Biochemist: The target is a bacterial chorismate mutase: MDIAEWRKQIDTLDQQLVALLNQRCRCALAIGELKQAQGLPIAEQEREERVLANIRAANRDCGGPIDDAALERIFNCIMAEMRRLQGTGS

The starting design is a 78-residue minibinder: SSERRVLIMVTIIIRALLNINISDIRDVLDEIKANEDDDDDGEDGAAVRRAKRRLRDELQNLETQLQQNQRQLRRLQS

A model of the two together, with the target as the first chain:
Amino acid sequence: MDIAEWRKQIDTLDQQLVALLNQRCRCALAIGELKQAQGLPIAEQEREERVLANIRAANRDCGGPIDDAALERIFNCIMAEMRRLQGTGS
Amino acid sequence: SSERRVLIMVTIIIRALLNINISDIRDVLDEIKANEDDDDDGEDGAAVRRAKRRLRDELQNLETQLQQNQRQLRRLQS
């Protein structure tokens, strides 16, 4: 497989990433509104810690090239943005 | 080989996003299901039922994407 073909596949995944991040934003806002309407807590420190633990375990199972620390940095950024959208970043 | 490594890395990030989004939706749907007030036929109840239906549809879509992602990871790592 040549470099151009690999890069085309990477571009396709980048488009999927953009779609998934926007979908996550829409879901986070919808979930926040539903939790507020039901009187449920919005900020979930324990859940975010579980997310990171699950990511580390899944990455070990995968055997891929990204290390745990790099993956955690990415997901911490994603979760911080979602907290800001939900108004829970304080 | 460098491009292959980047492709695998992005595919893993997508899997992690899919898993997190699925987990968040399942948790909310479970919490709302435990509240029987959602059986109320008022306007607020209808809005909650519409939101639940949209989240269930989104969940099915995400689960399909997860299966596709797992197939791609197997292909890239073989």

All structures and binding outcomes here are computed predictions, not laboratory measurements.

What happens with tyrosine in place of the binder's Ile12 and glutamine in place of its Glu58?

Structural biologist: Ile12, on the first helix, touches the target's Cys62. Glu58, on the second, hydrogen-bonds to the target's Gln23 and lies against Cys27. The pair is predicted to weaken binding, and the mutant cannot be placed reliably. Tyrosine may be too bulky, but either edit could be responsible.

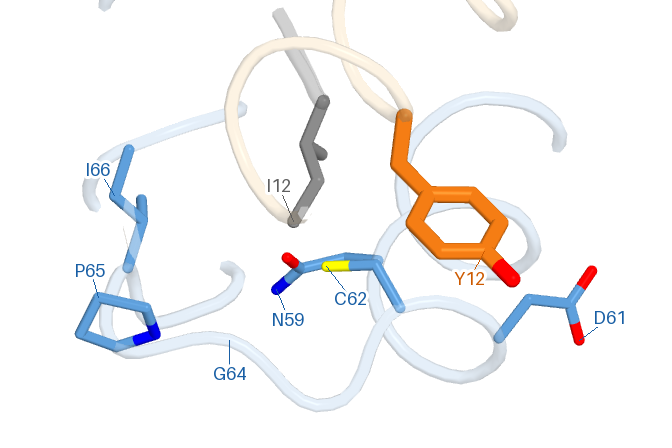
Tyrosine in place of Ile12 near the target's Cys62, Pro65 and Ile66, with the old side chain gray, the new one orange and target residues blue. Only one of the repeated predictions is pictured each time, with dashes for its possible hydrogen bonds; the text goes by what most predictions agree on, which may be fewer bonds.

Biochemist: And arginine in place of the binder's Gln77?

Structural biologist: Gln77, near the C-terminus, hydrogen-bonds to the backbone of the target's Cys62. Predicted binding is essentially unchanged. Arginine only grazes that residue and the glycines after it, so the bond seems dispensable. We keep the starting design.

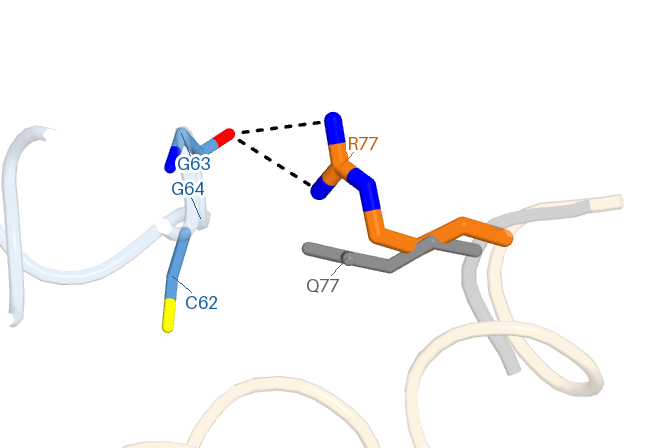
Arginine in place of Gln77, with the target's Cys62, Gly63 and Gly64.

Biochemist: What about phenylalanine in place of Val6, with isoleucine in place of Leu18?

Structural biologist: These first-helix residues touch the target's Ile10 and Leu20, respectively. Predicted affinity holds about level. Isoleucine keeps its predecessor's contact, as suits a similar hydrophobic side chain, while the ring merely brushes the target's Ile10. Neither edit is kept.

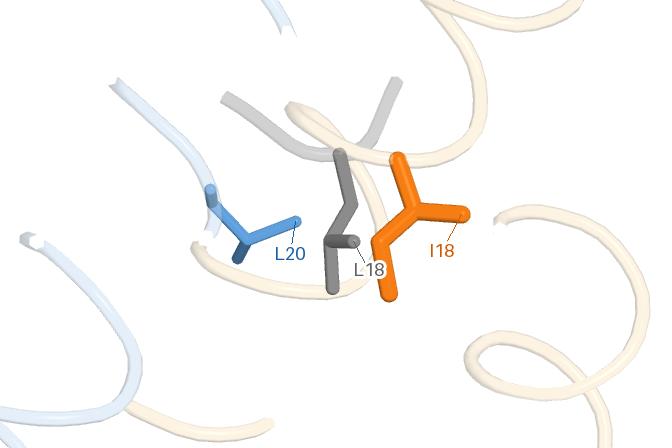
Isoleucine in place of Leu18, beside the target's Leu20.

Biochemist: How does the binder fare with arginine in place of Leu62 and isoleucine in place of Leu73?

Structural biologist: Both are on the second helix, Leu62 resting against the target's Gln23 and Leu73 just reaching its Cys62. Predicted affinity falls. Arginine hydrogen-bonds to that glutamine, and isoleucine has no consistent partner on the target. A polar bond may be a poor trade for leucine's packing, though the edits cannot be judged separately.

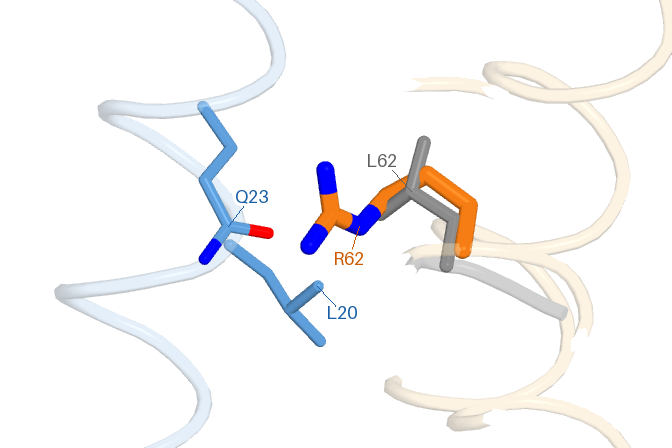
Arginine in place of Leu62, with the target's Leu20 and Gln23.

Biochemist: What does histidine in place of the binder's Ile8 do?

Structural biologist: Ile8 sits on the first helix against Pro65, in a target loop. The edit is predicted to strengthen binding. Histidine touches both Gly64 and Pro65, the binder's Ile12 also reaches that glycine, and its Gln65 gains a hydrogen bond to the target's Gln16. A flat, polar ring may suit the loop's exposed backbone better than a branched hydrocarbon. This becomes the working design.

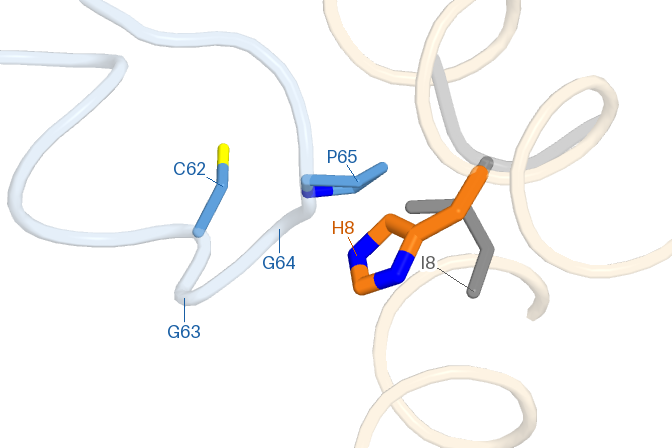
Histidine in place of Ile8, with the target's Cys62, Gly63, Gly64 and Pro65.

Biochemist: And next door, aspartate in place of Met9?

Structural biologist: The binder's Met9 contacts Ile66 in the same target loop. Predicted binding is sharply reduced, and no trustworthy arrangement of the complex emerges. A short, charged side chain probably pays heavily for shedding water against a hydrophobic surface, and aspartate also tends to destabilize helices. Methionine stays.

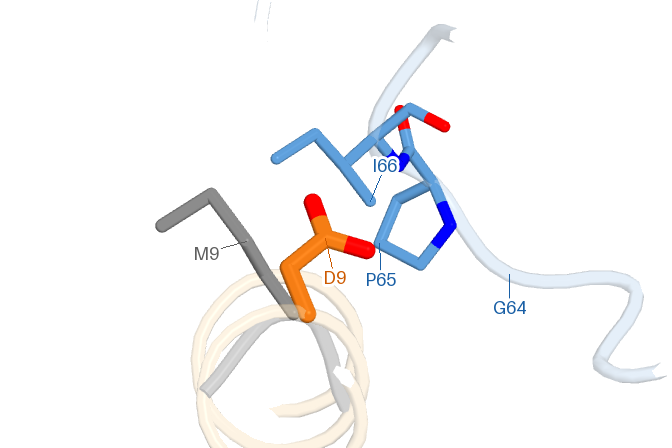
Aspartate in place of Met9, laid onto the earlier design's pose, with the target's Gly64, Pro65 and Ile66.

Biochemist: What about phenylalanine in place of Val6 on its own?

Structural biologist: In the working design, the valine still meets the target's Ile10. Predicted affinity hardly moves. The ring again makes only glancing contact, so its extra surface seems to go unused. The binder's His8 gains a hydrogen bond to the backbone of the target's Cys62, without evident benefit, and valine stays.

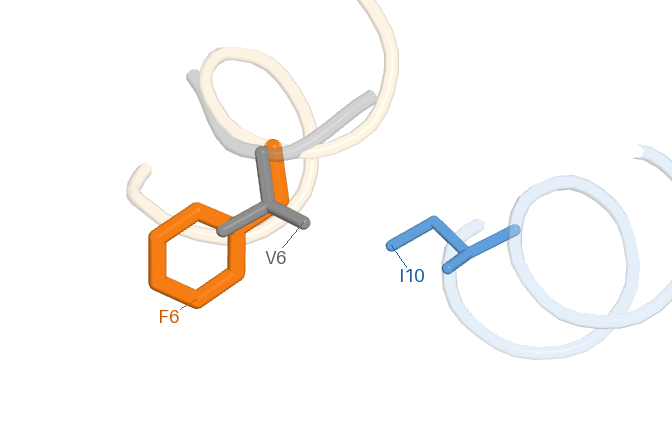
Phenylalanine in place of Val6, beside the target's Ile10.

Biochemist: How about alanine in place of the binder's Val28?

Structural biologist: Val28, further along the first helix, leans on the target's Ile31. Predicted affinity rises. Alanine retains that contact, and the binder's Glu31 gains a salt bridge to the target's Lys35. The smaller residue may let the helices settle together, and alanine favors a helix more than valine does. It joins His8 in the working design.

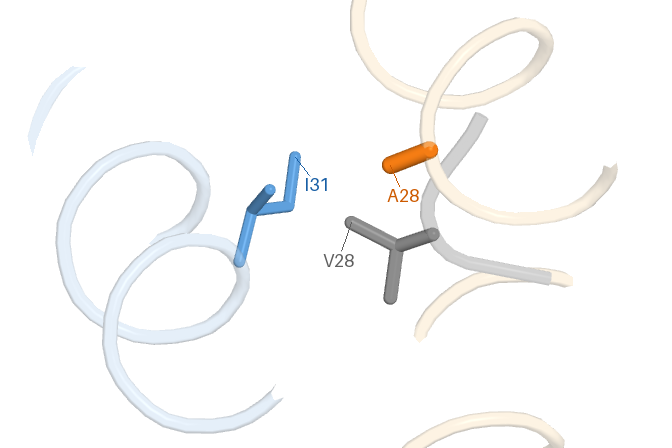
Alanine in place of Val28, beside the target's Ile31.

Biochemist: And one turn along, alanine in place of Ile32?

Structural biologist: The binder's Ile32 lies against the target's Leu34. This edit is predicted to weaken binding. Alanine still reaches the leucine, but a methyl group presumably covers much less of it. Whether trimming helps depends on the position, and here isoleucine stays.

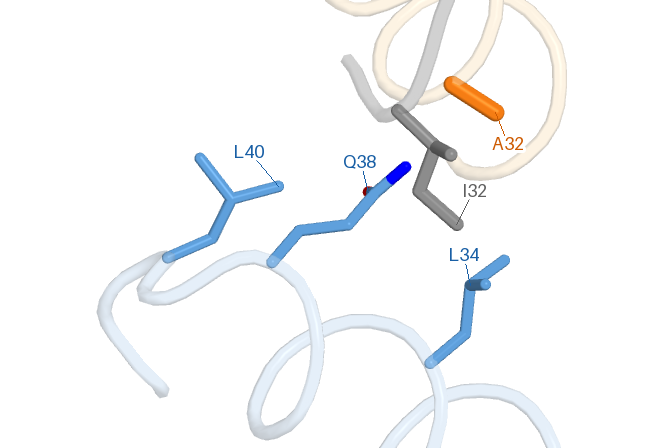
Alanine in place of Ile32, with the target's Leu34, Gln38 and Leu40.

Biochemist: What comes of leucine in place of Val10 together with alanine in place of Ile20?

Structural biologist: Both are on the binder's first helix. Val10 touches the target's Leu13, while Ile20 sits among its Arg24, Val51, Ile55 and Phe75. Predicted binding is improved. Leucine spans the target's Ile10 and Leu13. Alanine gives up isoleucine's packing, but its backbone hydrogen-bonds to the target's Arg24, and the binder's Asn35 regains a hydrogen bond to the target's Gln38. Leucine may fill spare room while alanine relieves crowding, though neither can be credited alone. Both enter the working design.

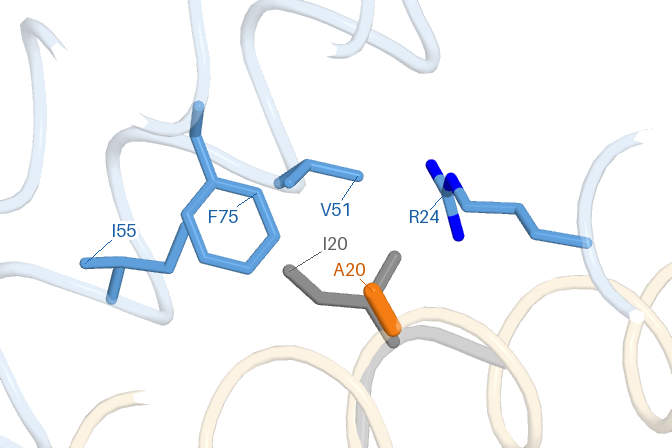
Alanine in place of Ile20, with the target's Arg24, Val51, Ile55 and Phe75.

Biochemist: What about phenylalanine in place of Arg54 and lysine in place of Gln70?

Structural biologist: Neither of these second-helix residues makes lasting contact with the target. Predicted binding stays about the same. Phenylalanine reaches the target's Arg26, Cys27 and Ala30, while lysine remains unengaged. The hydrogen bonds from the binder's Ala20 and Asn35 disappear, perhaps offsetting the new packing. Neither edit is adopted.

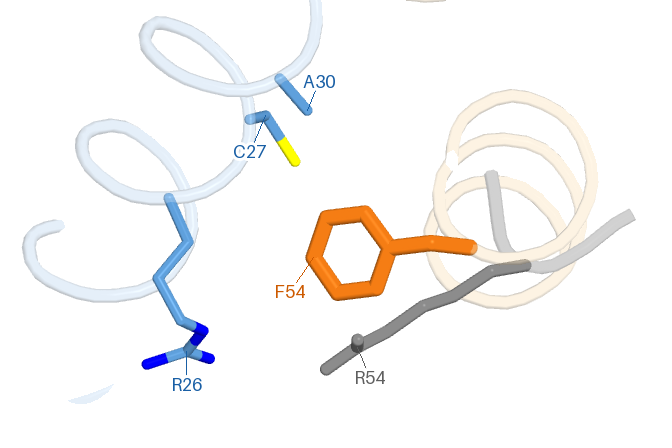
Phenylalanine in place of Arg54, with the target's Arg26, Cys27 and Ala30.

Biochemist: And lysine in place of the binder's Leu55?

Structural biologist: Leu55 extends from the second helix to the target's Ile31. Predicted affinity falls steeply. Lysine lies against the target's Ala30 and Glu33 instead, forming a salt bridge with the glutamate. Meanwhile the binder's Ile13 and Ile14 lose contacts with the target's Ile74 and Gln16, respectively. Charge at this hydrophobic position probably shifts the whole binder, at a cost the salt bridge cannot repay. Leucine stays.

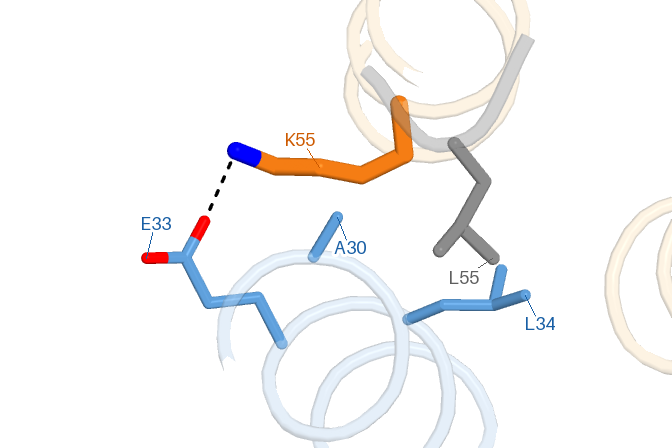
Lysine in place of Leu55, with the old binder laid onto the new pose and the target's Ala30, Glu33 and Leu34 drawn.

Biochemist: What does serine in place of the binder's Asn61 do?

Structural biologist: Asn61, on the second helix, has no regular partner on the target. Predicted binding is effectively unchanged. Serine finds none either, as expected for a polar swap away from the interface, and the working design stands.

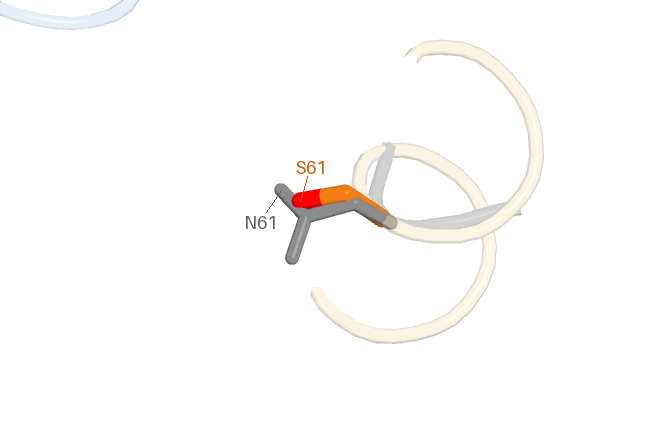
Serine in place of Asn61, with no target residue close enough to be drawn.

Biochemist: How about alanine in place of the binder's Leu7?

Structural biologist: Leu7, early in the first helix, nestles among the target's Trp6, Gln9, Ile10 and Leu13. Predicted affinity is about the same. Alanine keeps only the tryptophan contact, so the contacts alone do not explain the tolerance. The edit is not carried forward.

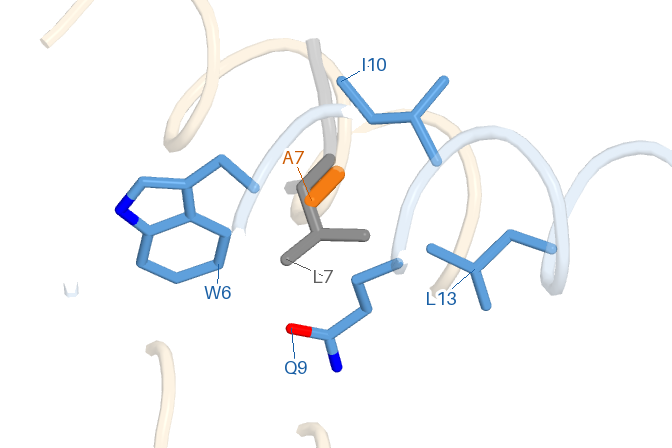
Alanine in place of Leu7, with the target's Trp6, Gln9, Ile10 and Leu13.

Biochemist: And lysine in place of the binder's Ala47?

Structural biologist: Ala47 is on the second helix, clear of the target. The edit is predicted to leave binding much as it is. Lysine also stays clear, probably in solvent. The hydrogen bonds from the binder's Ala20 and Asn35 drop out again, suggesting that neither is essential. We keep alanine.

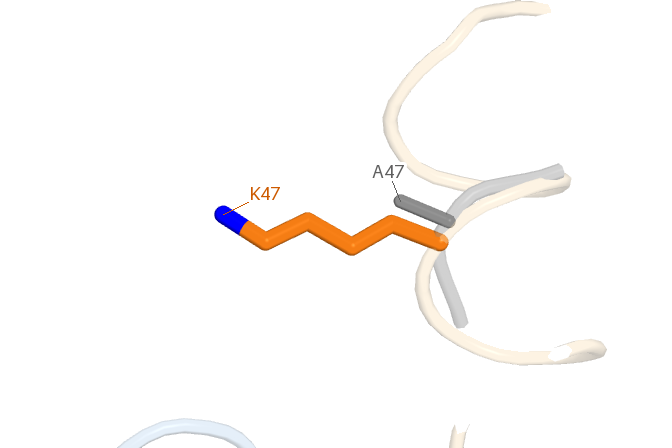
Lysine in place of Ala47, with no target residue near enough to be drawn.

Biochemist: What happens with glutamine in place of Asn21 and glutamate in place of Asp24?

Structural biologist: On the binder's first helix, Asn21 hydrogen-bonds to the target's Arg24 and Leu20 backbone, while Asp24 forms salt bridges with the target's Arg24 and Arg47. Predicted binding shows no clear change. Glutamine rests against the target's Arg24 without those hydrogen bonds, and glutamate only skims its Ile31 and Arg47. New contacts elsewhere, including the binder's Ala20 with the target's Val51, may compensate. Neither edit is kept.

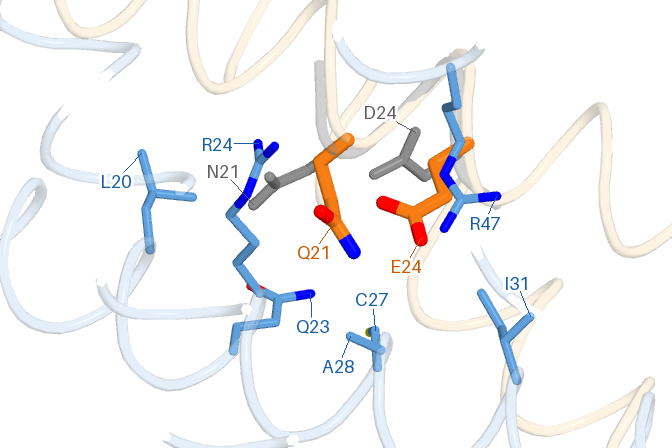
Glutamine in place of Asn21 and glutamate in place of Asp24, with the target's Leu20, Arg24, Ile31 and Arg47.

Biochemist: Which design comes out best overall?

Structural biologist: The one carrying His8, Leu10, Ala20 and Ala28. Its predicted binding is greatly improved over the start, and its interface is modelled with confidence.

Its sequence is: SSERRVLHMLTIIIRALLNANISDIRDALDEIKANEDDDDDGEDGAAVRRAKRRLRDELQNLETQLQQNQRQLRRLQS

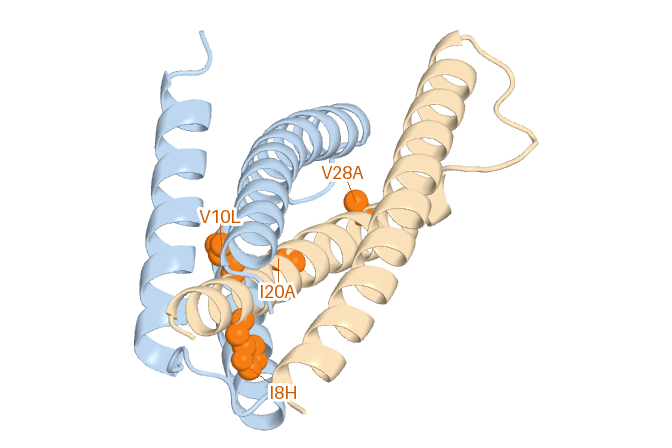
The whole final complex, with the target pale blue, the binder pale orange and the side chains that differ from the start as orange spheres.

Biochemist: So what does this target want from a binder?

Structural biologist: The predictions favor a long, largely hydrophobic helical face, supported by a second helix. The clearest needs are nonpolar side chains at the binder's Met9, Ile32 and Leu55, which meet the target's Ile66, Leu34 and Ile31, respectively. The binder's Ile13, Ile14 and Leu17 also make hydrophobic contacts, though no mutant tests them.

Size is best matched to each site. On the binder, the predictions favor histidine at position 8 against the target's loop, a small alanine at 28, and leucine at 10 paired with alanine at 20. Its Asn21, Asp24, Asp27 and Glu31 supply polar partners for the target's arginines and Lys35, although lengthening the first two is tolerated.

The predictions argue against aspartate at binder position 9, lysine at 55 and trimming 32 to alanine, and less specifically against the paired edits at 12 and 58 or 62 and 73. Above all, they discourage trading a hydrophobic contact for a charged side chain, even one that finds a salt bridge.